# Designing a minibinder against a DUF2867 domain-containing protein

The target is a DUF2867 domain-containing protein from Pseudodesulfovibrio profundus.

Target sequence: MDRAPFFIAMNQTKIKDHPELLNLYTGADYTESKSTESTNTLRRFMVGFLFYSPRWLTYLFRLRSVVAKVLRIDDVKFDTKPQDEESICFAPGDKCSVFTVLHGKEDDYLALRYEANHLRADILTMMTPLPNGMNHFEIDTIVNYKHWTGRFYFFLVRPFHHLIFSRMIHAGKTR

Starting binder sequence: DKENRLLELFLFALVPGYEPDTPEFIKALELIIYIIENTNASERLKEYAEASKEHIKKWRARQ

Co-folded model of the target and the binder:
């Protein structure tokens, strides 16, 4: 049974009742929505999601570092250290991984922003409790291009983003 | 076809974190193009190579 229409309607109401969340979608160049269910709290889901750090990804970035040395360019490293639930903060302005917290409410939603010169990417995670003790999670990606190169950048990274994002959601679900 | 997916992962892992109007990004694109054109890459990968060539052309015109 597909529950998607019900949760879409509930989340649209949540978004409409919170102007700060609605503003994230206004004028967006690209939006994408994925959902899952888990017994995890929002905080626990976000720890698994943001700090997903499997060995294969570590090896991939090690190889990338070798390539950067061969090309004589500085490598841009990502923090992949495992973190605990206390590392997730819901207060505006706090840092979580490469993101800055825009808005948050414990066990309700967390809006995170990645800001670069060429684009801005927001991840809004919304949790809705279910009667059976599960929680429904909707994860929205909202992209705004700040420069024409941002559209090209996002086009180029989309295959990697698609794979990694799905794995991050699974990690959040199963933390 | 797992080999094409691994190739995609490797090539596109070179891109995140670089600003697209920097020499570092251009060098990564040049390597991506070279590998795509010197392997039996999929048509989708060849489209990325052509788009990357256009980006490099535009970047060089502004330098």
């Amino acid at each position: 049974m597909d529950r998607a229409p019900f949760f879409i309607a509930m989340n649209q109401t949540k978004i409409k009742d919170h102007p700060e969340l609605l503003n994230l979608y206004t004028g967006a160049d690209y939006t994408e929505s994925k959902s899952t269910e888990s017994t995890n709290t929002l905080r626990r889901f976000m720890v698994g999601f943001l700090f997903y750090s499997p060995r294969w990804l570590t090896y991939l970035f090690r190889l990338r570092s070798v390539v950067a040395k061969v090309l004589r360019i500085d490598d841009v490293k990502f923090d992949t250290k495992p973190q605990d639930e206390e590392s997730i903060c819901f207060a505006p302005g706090d840092k979580c991984s490469v993101f800055t917290v825009l808005h948050g409410k414990e066990d309700d939603y967390l809006a995170l922003r990645y800001e670069a010169n060429h684009l801005r990417a927001d991840i809004l995670t919304m949790m809705t409790p279910l009667p059976n003790g599960m929680n429904h999670f909707e994860i929205d990606t909202i992209v705004n291009y700040k420069h024409w190169t941002g559209r090209f950048y996002f086009f180029l990274v989309r295959p990697f983003h698609h794979l990694i994002f799905s794995r991050m959601i699974h990690a959040g679900k199963t933390r | 076809d797992k080999e094409n997916r691994l190739l995609e992962l490797f090539l596109f892992a070179l891109v995140p974190g670089y600003e697209p109007d920097t020499p570092e990004f251009i060098k990564a694109l040049e390597l991506i193009i070279y590998i795509i054109e010197n392997t039996n890459a999929s048509e989708r990968l060849k489209e990325y190579a052509e788009a990357s060539k256009e980006h490099i052309k535009k970047w060089r015109a502004r330098q």

All structures and effects described here come from computation, and none has been measured in an experiment.

1. Q: What does L14A do in the binder's first helix?

A: The variant ranks lower than the starting design, which remains the baseline. Leu14 rests against the target's Arg64 and Val67, whereas alanine only grazes Arg64. The binder's Leu9 and Val15 also lose contacts, and its Glu24 ends up near the like-charged target residue Asp74. A methyl group is probably too small to fill this spot.

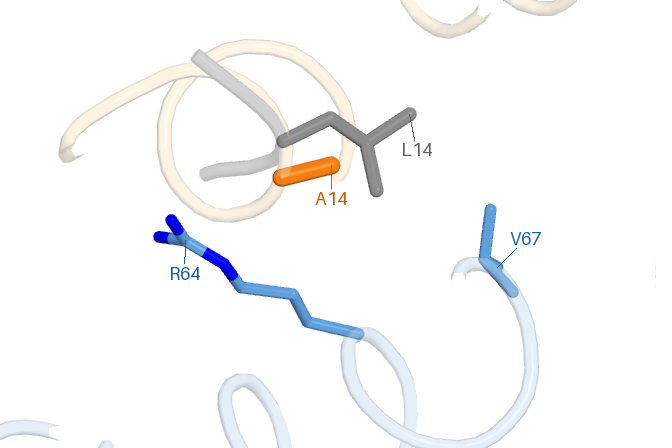
L14A beside the target's Arg64 and Val67, with the old side chain in gray, the new one in orange and target residues in blue. These views use one predicted model apiece and draw its polar contacts as dashes; a bond that most other predictions lack is treated as absent in the text.

2. Q: How does L11F, in the same helix, fare?

A: It is a far poorer predicted binder. Leu11 has no lasting contact with the target, yet with phenylalanine there the complex cannot be modelled with confidence. The contacts do not explain this, though the ring might disturb the binder's own packing.

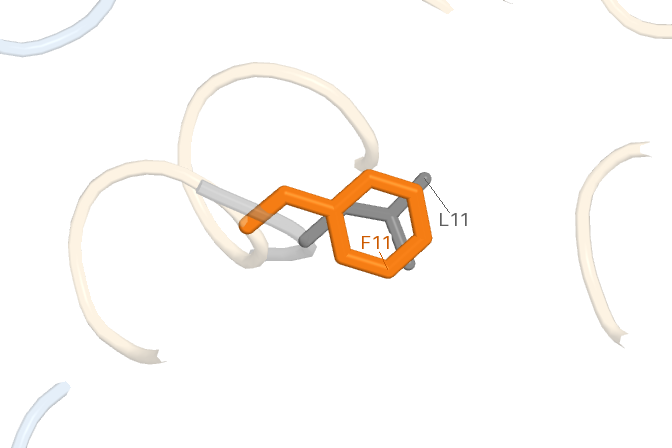
L11F overlaid on the baseline pose, with no target residue near enough to draw.

3. Q: What about R62P, near the end of the binder's third helix?

A: The substitution is predicted to be tolerated, but brings no gain and is not kept. Arg62 lies against the target's Trp148. Proline gives up that contact, while the binder's Arg44 picks up one with the target's Pro159. Proline usually disrupts helices, but so close to the chain's end there may be little to disrupt.

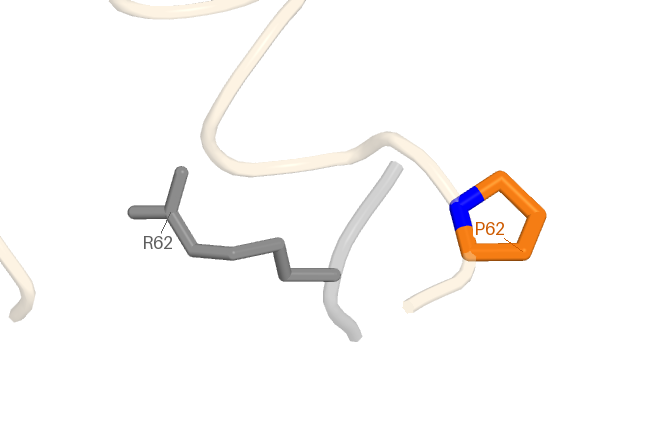
R62P, with the old binder overlaid on the new pose and no target residue near enough to draw.

4. Q: What follows from E19T, in the loop after the binder's first helix?

A: The ranking hardly moves, and the baseline stands. Glu19 leans on the target's Asn117 and forms hydrogen bonds with that residue's backbone and with His118. Threonine keeps none of these reliably, and the binder's Phe12 and Ala13 each lose a contact too. The hydrogen bonds seem to add little, perhaps because water can satisfy the same groups.

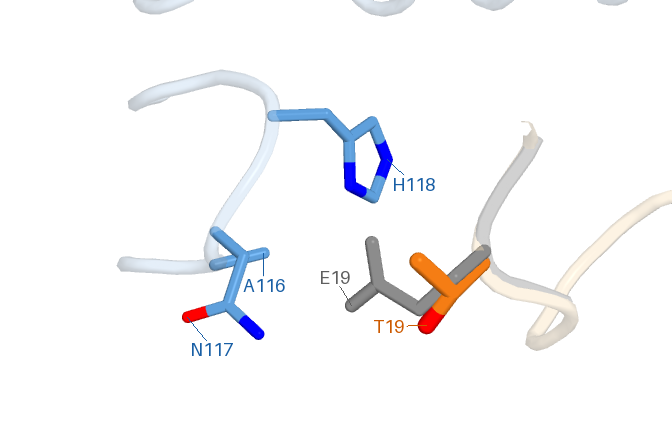
E19T with the target's Ala116, Asn117 and His118.

5. Q: And E19Y at the same position?

A: Predicted affinity falls sharply, and no reliable binding mode emerges. Losing the glutamate's bonds to the target's Asn117 and His118 is unlikely to be the cause, since threonine loses them harmlessly. More plausibly, the bulky ring is hard to fit beside this target loop.

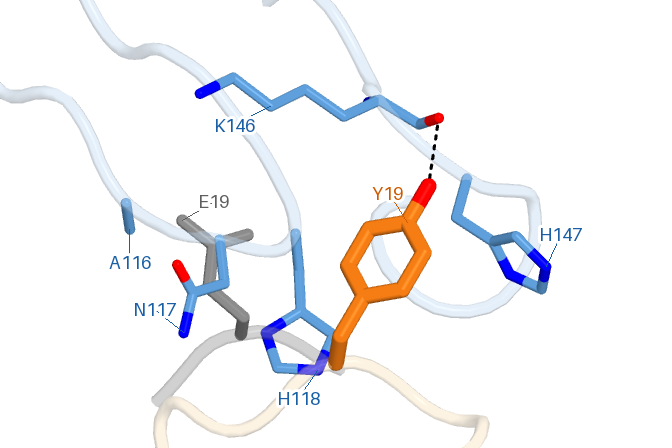
E19Y with the target's Ala116, Asn117, His118, Lys146 and His147.

6. Q: Back in the binder's first helix, what is the effect of L14Y?

A: The calculation strongly disfavors it. The leucine's fit against the target's Arg64 and Val67 gives way to a complex too uncertain to interpret. Alanine appears too small here, and tyrosine may be too large or too flat, which suggests a site sensitive to shape.

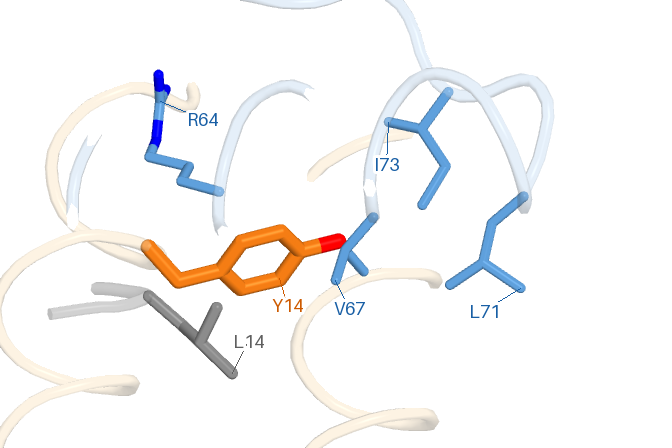
L14Y with the target's Arg64, Val67, Leu71 and Ile73.

7. Q: How does L14D compare with the baseline?

A: It ranks far lower, with no dependable placement on the target. Aspartate could in principle pair with the target's Arg64, but it cannot replace the leucine's nonpolar contact with Val67, and burying a charge is costly. Leu14 stays, probably because both its size and its hydrophobicity suit the site.

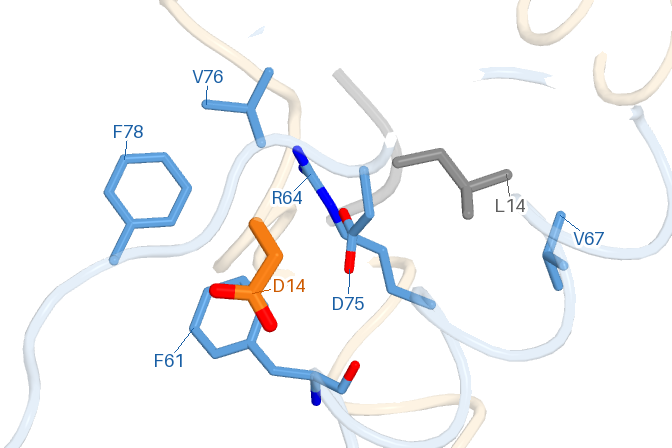
L14D overlaid on the baseline pose, with the target's Phe61, Arg64, Val67, Asp75, Val76 and Phe78.

8. Q: What happens with Y18L, in the binder's first loop?

A: Predicted affinity rises sharply, and this variant becomes the baseline. Tyr18 sits against the target's Arg64, Ile73 and Val76 and forms a hydrogen bond with the backbone of Asp74. Leucine merely brushes Arg64, Ile73, Asp74, His118 and Tyr153. Elsewhere, the binder's Asp21 gains contact with the target's His147, and its Trp59 with Trp148. The binder's Glu19 loses its hydrogen bonds to the Asn117 backbone and His118, and its Phe25 leaves the target's Tyr153. These contacts alone do not account for so large a gain. One possibility is that the smaller side chain lets the binder settle more comfortably as a whole.

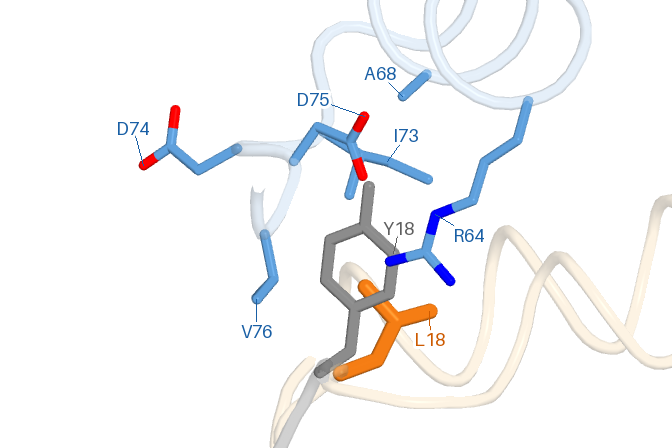
Y18L with the target's Arg64, Ala68, Ile73, Asp74, Asp75 and Val76.

9. Q: With Leu18 in place, what does F25V do in the binder's second helix?

A: It is predicted to be severely damaging. In the baseline, Phe25 presses against the target's Phe152, one aromatic ring on another. With valine, the binder's position becomes uncertain. Valine is hydrophobic too, but it probably lacks the reach and broad surface of the ring.

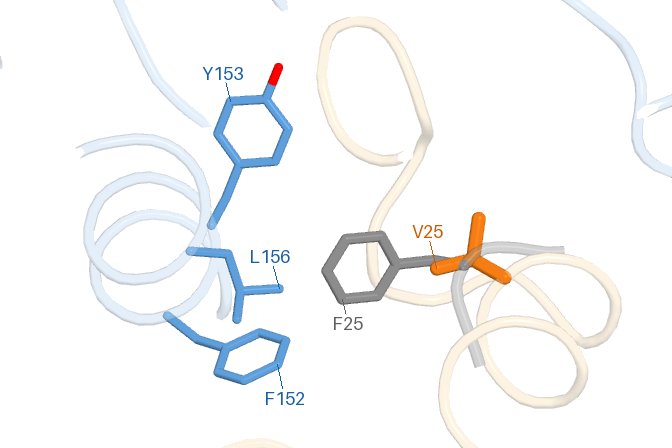
F25V with the target's Phe152, Tyr153 and Leu156.

10. Q: What about F25D?

A: This variant also ranks far below the baseline and yields no trustworthy complex. Aspartate removes the ring that meets the target's Phe152 and puts a charge by a hydrophobic patch. Since uncharged valine does badly as well, the lost ring is the likely common cause. Phe25 is retained.

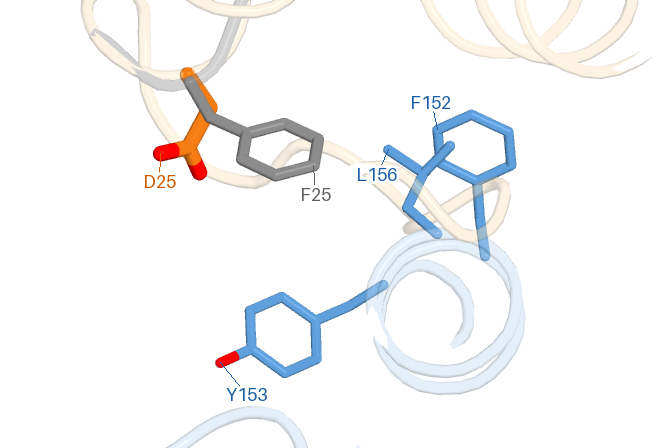
F25D overlaid on the baseline pose, with the target's Phe152, Tyr153 and Leu156.

11. Q: How does the calculation treat A13S, in the binder's first helix?

A: Predicted affinity is essentially unchanged, so alanine stays. Both residues nestle against the target's Leu60 and Phe160, and both make a backbone hydrogen bond to Arg64. Serine is apparently small enough to fit the same space, and the bond needs no particular side chain.

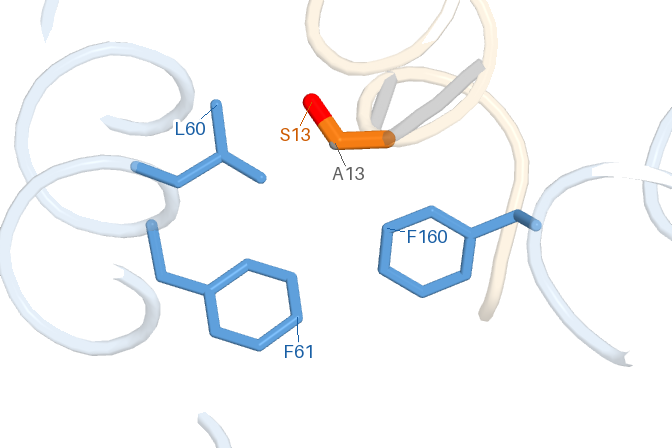
A13S with the target's Leu60, Phe61 and Phe160.

12. Q: What comes of L31I, in the binder's second helix?

A: It makes a poorer predicted binder and is dropped. Leucine and isoleucine both touch the target's Leu71. The binder's Lys27 gains contact with Leu71 too, while its Ala13 loses contact with the target's Phe160. These shifts offer no clear explanation, although isoleucine branches closer to the backbone and may sit less easily in the helix.

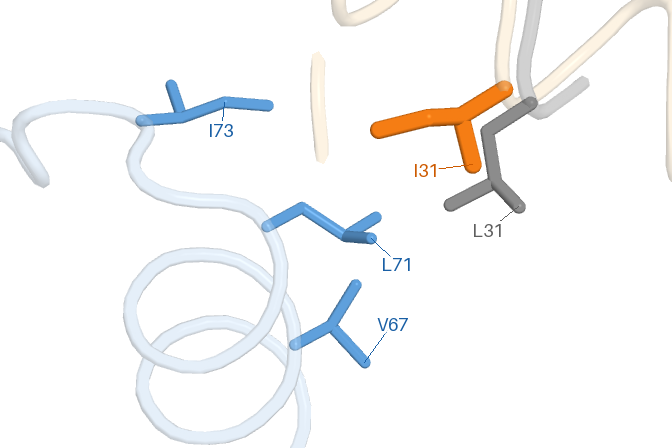
L31I with the target's Val67, Leu71 and Ile73.

13. Q: What does H55F do in the binder's third helix?

A: The calculation favors it, and it joins Y18L in the baseline. Histidine and phenylalanine touch the same target residues, Trp148, Thr149 and Phe152, so the gain probably lies in the quality of the contact. Phenylalanine offers this largely aromatic patch a slightly bigger, nonpolar ring, with no nitrogens in need of hydrogen bond partners.

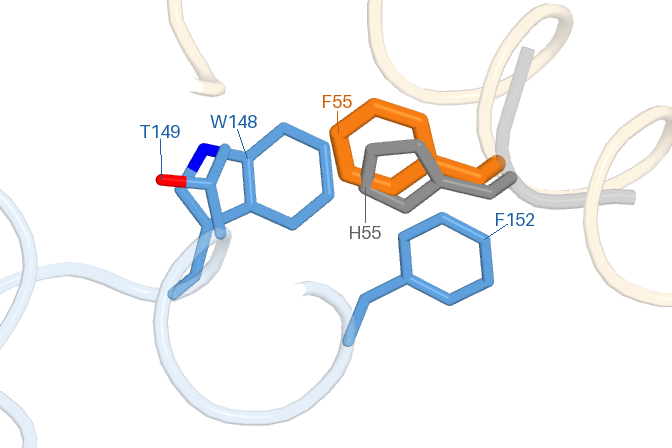
H55F with the target's Trp148, Thr149 and Phe152.

14. Q: Starting from that baseline, how does F55V fare?

A: Predicted affinity drops steeply, so Phe55 remains. The ring's contacts with the target's Trp148, Thr149 and Phe152 give way to a model with no convincing fit. Even the more polar histidine supports a defined interface here, which suggests that ring size and shape matter more than hydrophobicity alone.

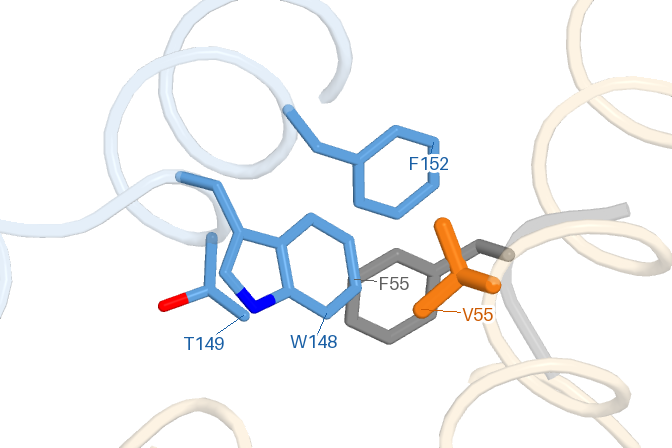
F55V with the target's Trp148, Thr149 and Phe152.

15. Q: What is the effect of A28L, in the binder's second helix?

A: It ranks about level with the baseline and is not carried forward. Ala28 scarcely reaches the target's Leu71 and Ile73, while leucine makes proper contact with Leu71. There seems to be room for a longer side chain, but little reward for filling it.

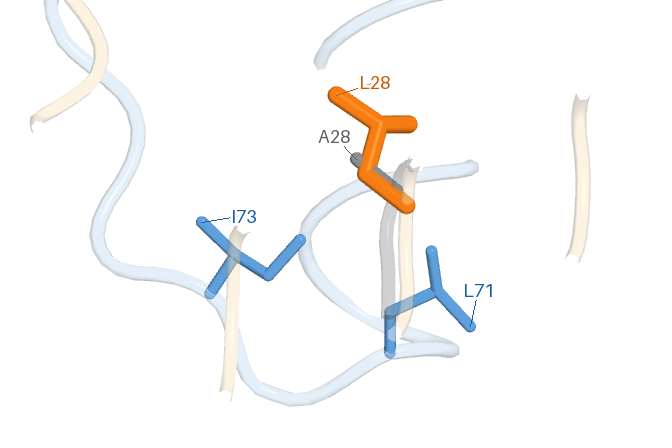
A28L with the target's Leu71 and Ile73.

16. Q: And P16F, at the start of the binder's first loop?

A: The substitution is predicted to be tolerated, without an advantage, so proline stays. Pro16 lies against the target's Val157 and Phe160, while phenylalanine meets Phe61, Phe78 and Phe160. The backbone hydrogen bond to Arg64 survives. The binder's Phe12 and Phe25 gain contacts with the target's Phe160 and Tyr153, respectively, but its Val15 loses Tyr153 and Val157. The gains and losses may simply cancel.

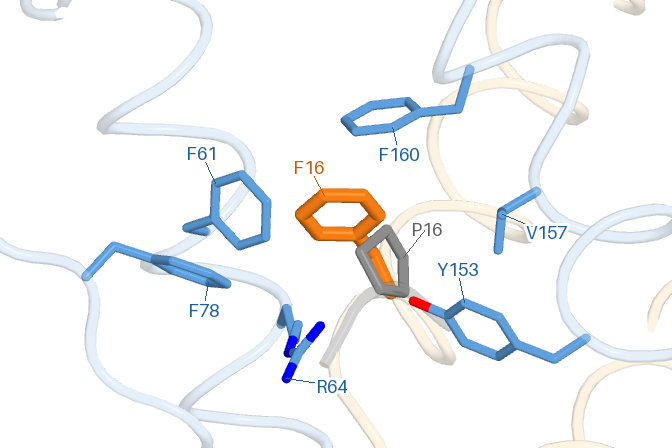
P16F with the target's Phe61, Arg64, Phe78, Tyr153, Val157 and Phe160.

The best design overall carries Y18L/H55F. It ranks far higher than the starting design, and its interface is predicted with confidence.

Final binder sequence: DKENRLLELFLFALVPGLEPDTPEFIKALELIIYIIENTNASERLKEYAEASKEFIKKWRARQ

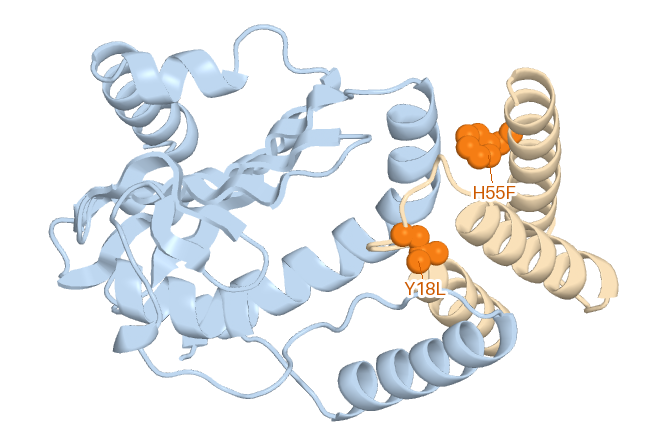
The final complex, with the target in pale blue, the binder in pale orange and the side chains that differ from the start as orange spheres.

So what does this target want from a binder? The predictions favor nonpolar side chains shaped to fit two largely hydrophobic regions. In one, the binder's Leu9, Phe10, Ala13 and Leu14 cover the target's Trp56, Leu60, Leu63, Arg64, Val67 and Phe160. Leucine is preferred at binder position 14, and either alanine or serine serves at 13. In the other, the binder's Phe25 meets the target's Phe152, and its Phe55 meets Trp148, Thr149 and Phe152. Both positions appear to need a ring, with phenylalanine the best of those tried.

Between these regions, backbone hydrogen bonds link the binder's Ala13 and Pro16 to the target's Arg64, and its Gly17 to Tyr153. Leucine is strongly favored over tyrosine at binder position 18 despite touching the target less. Positions 16, 28 and 62 accept the substitutions tried, and position 19 accepts threonine, all without predicted benefit.

The predictions argue against valine or aspartate at binder position 25, valine at 55, and alanine, tyrosine or aspartate at 14. They also disfavor phenylalanine at 11, tyrosine at 19 and isoleucine at 31.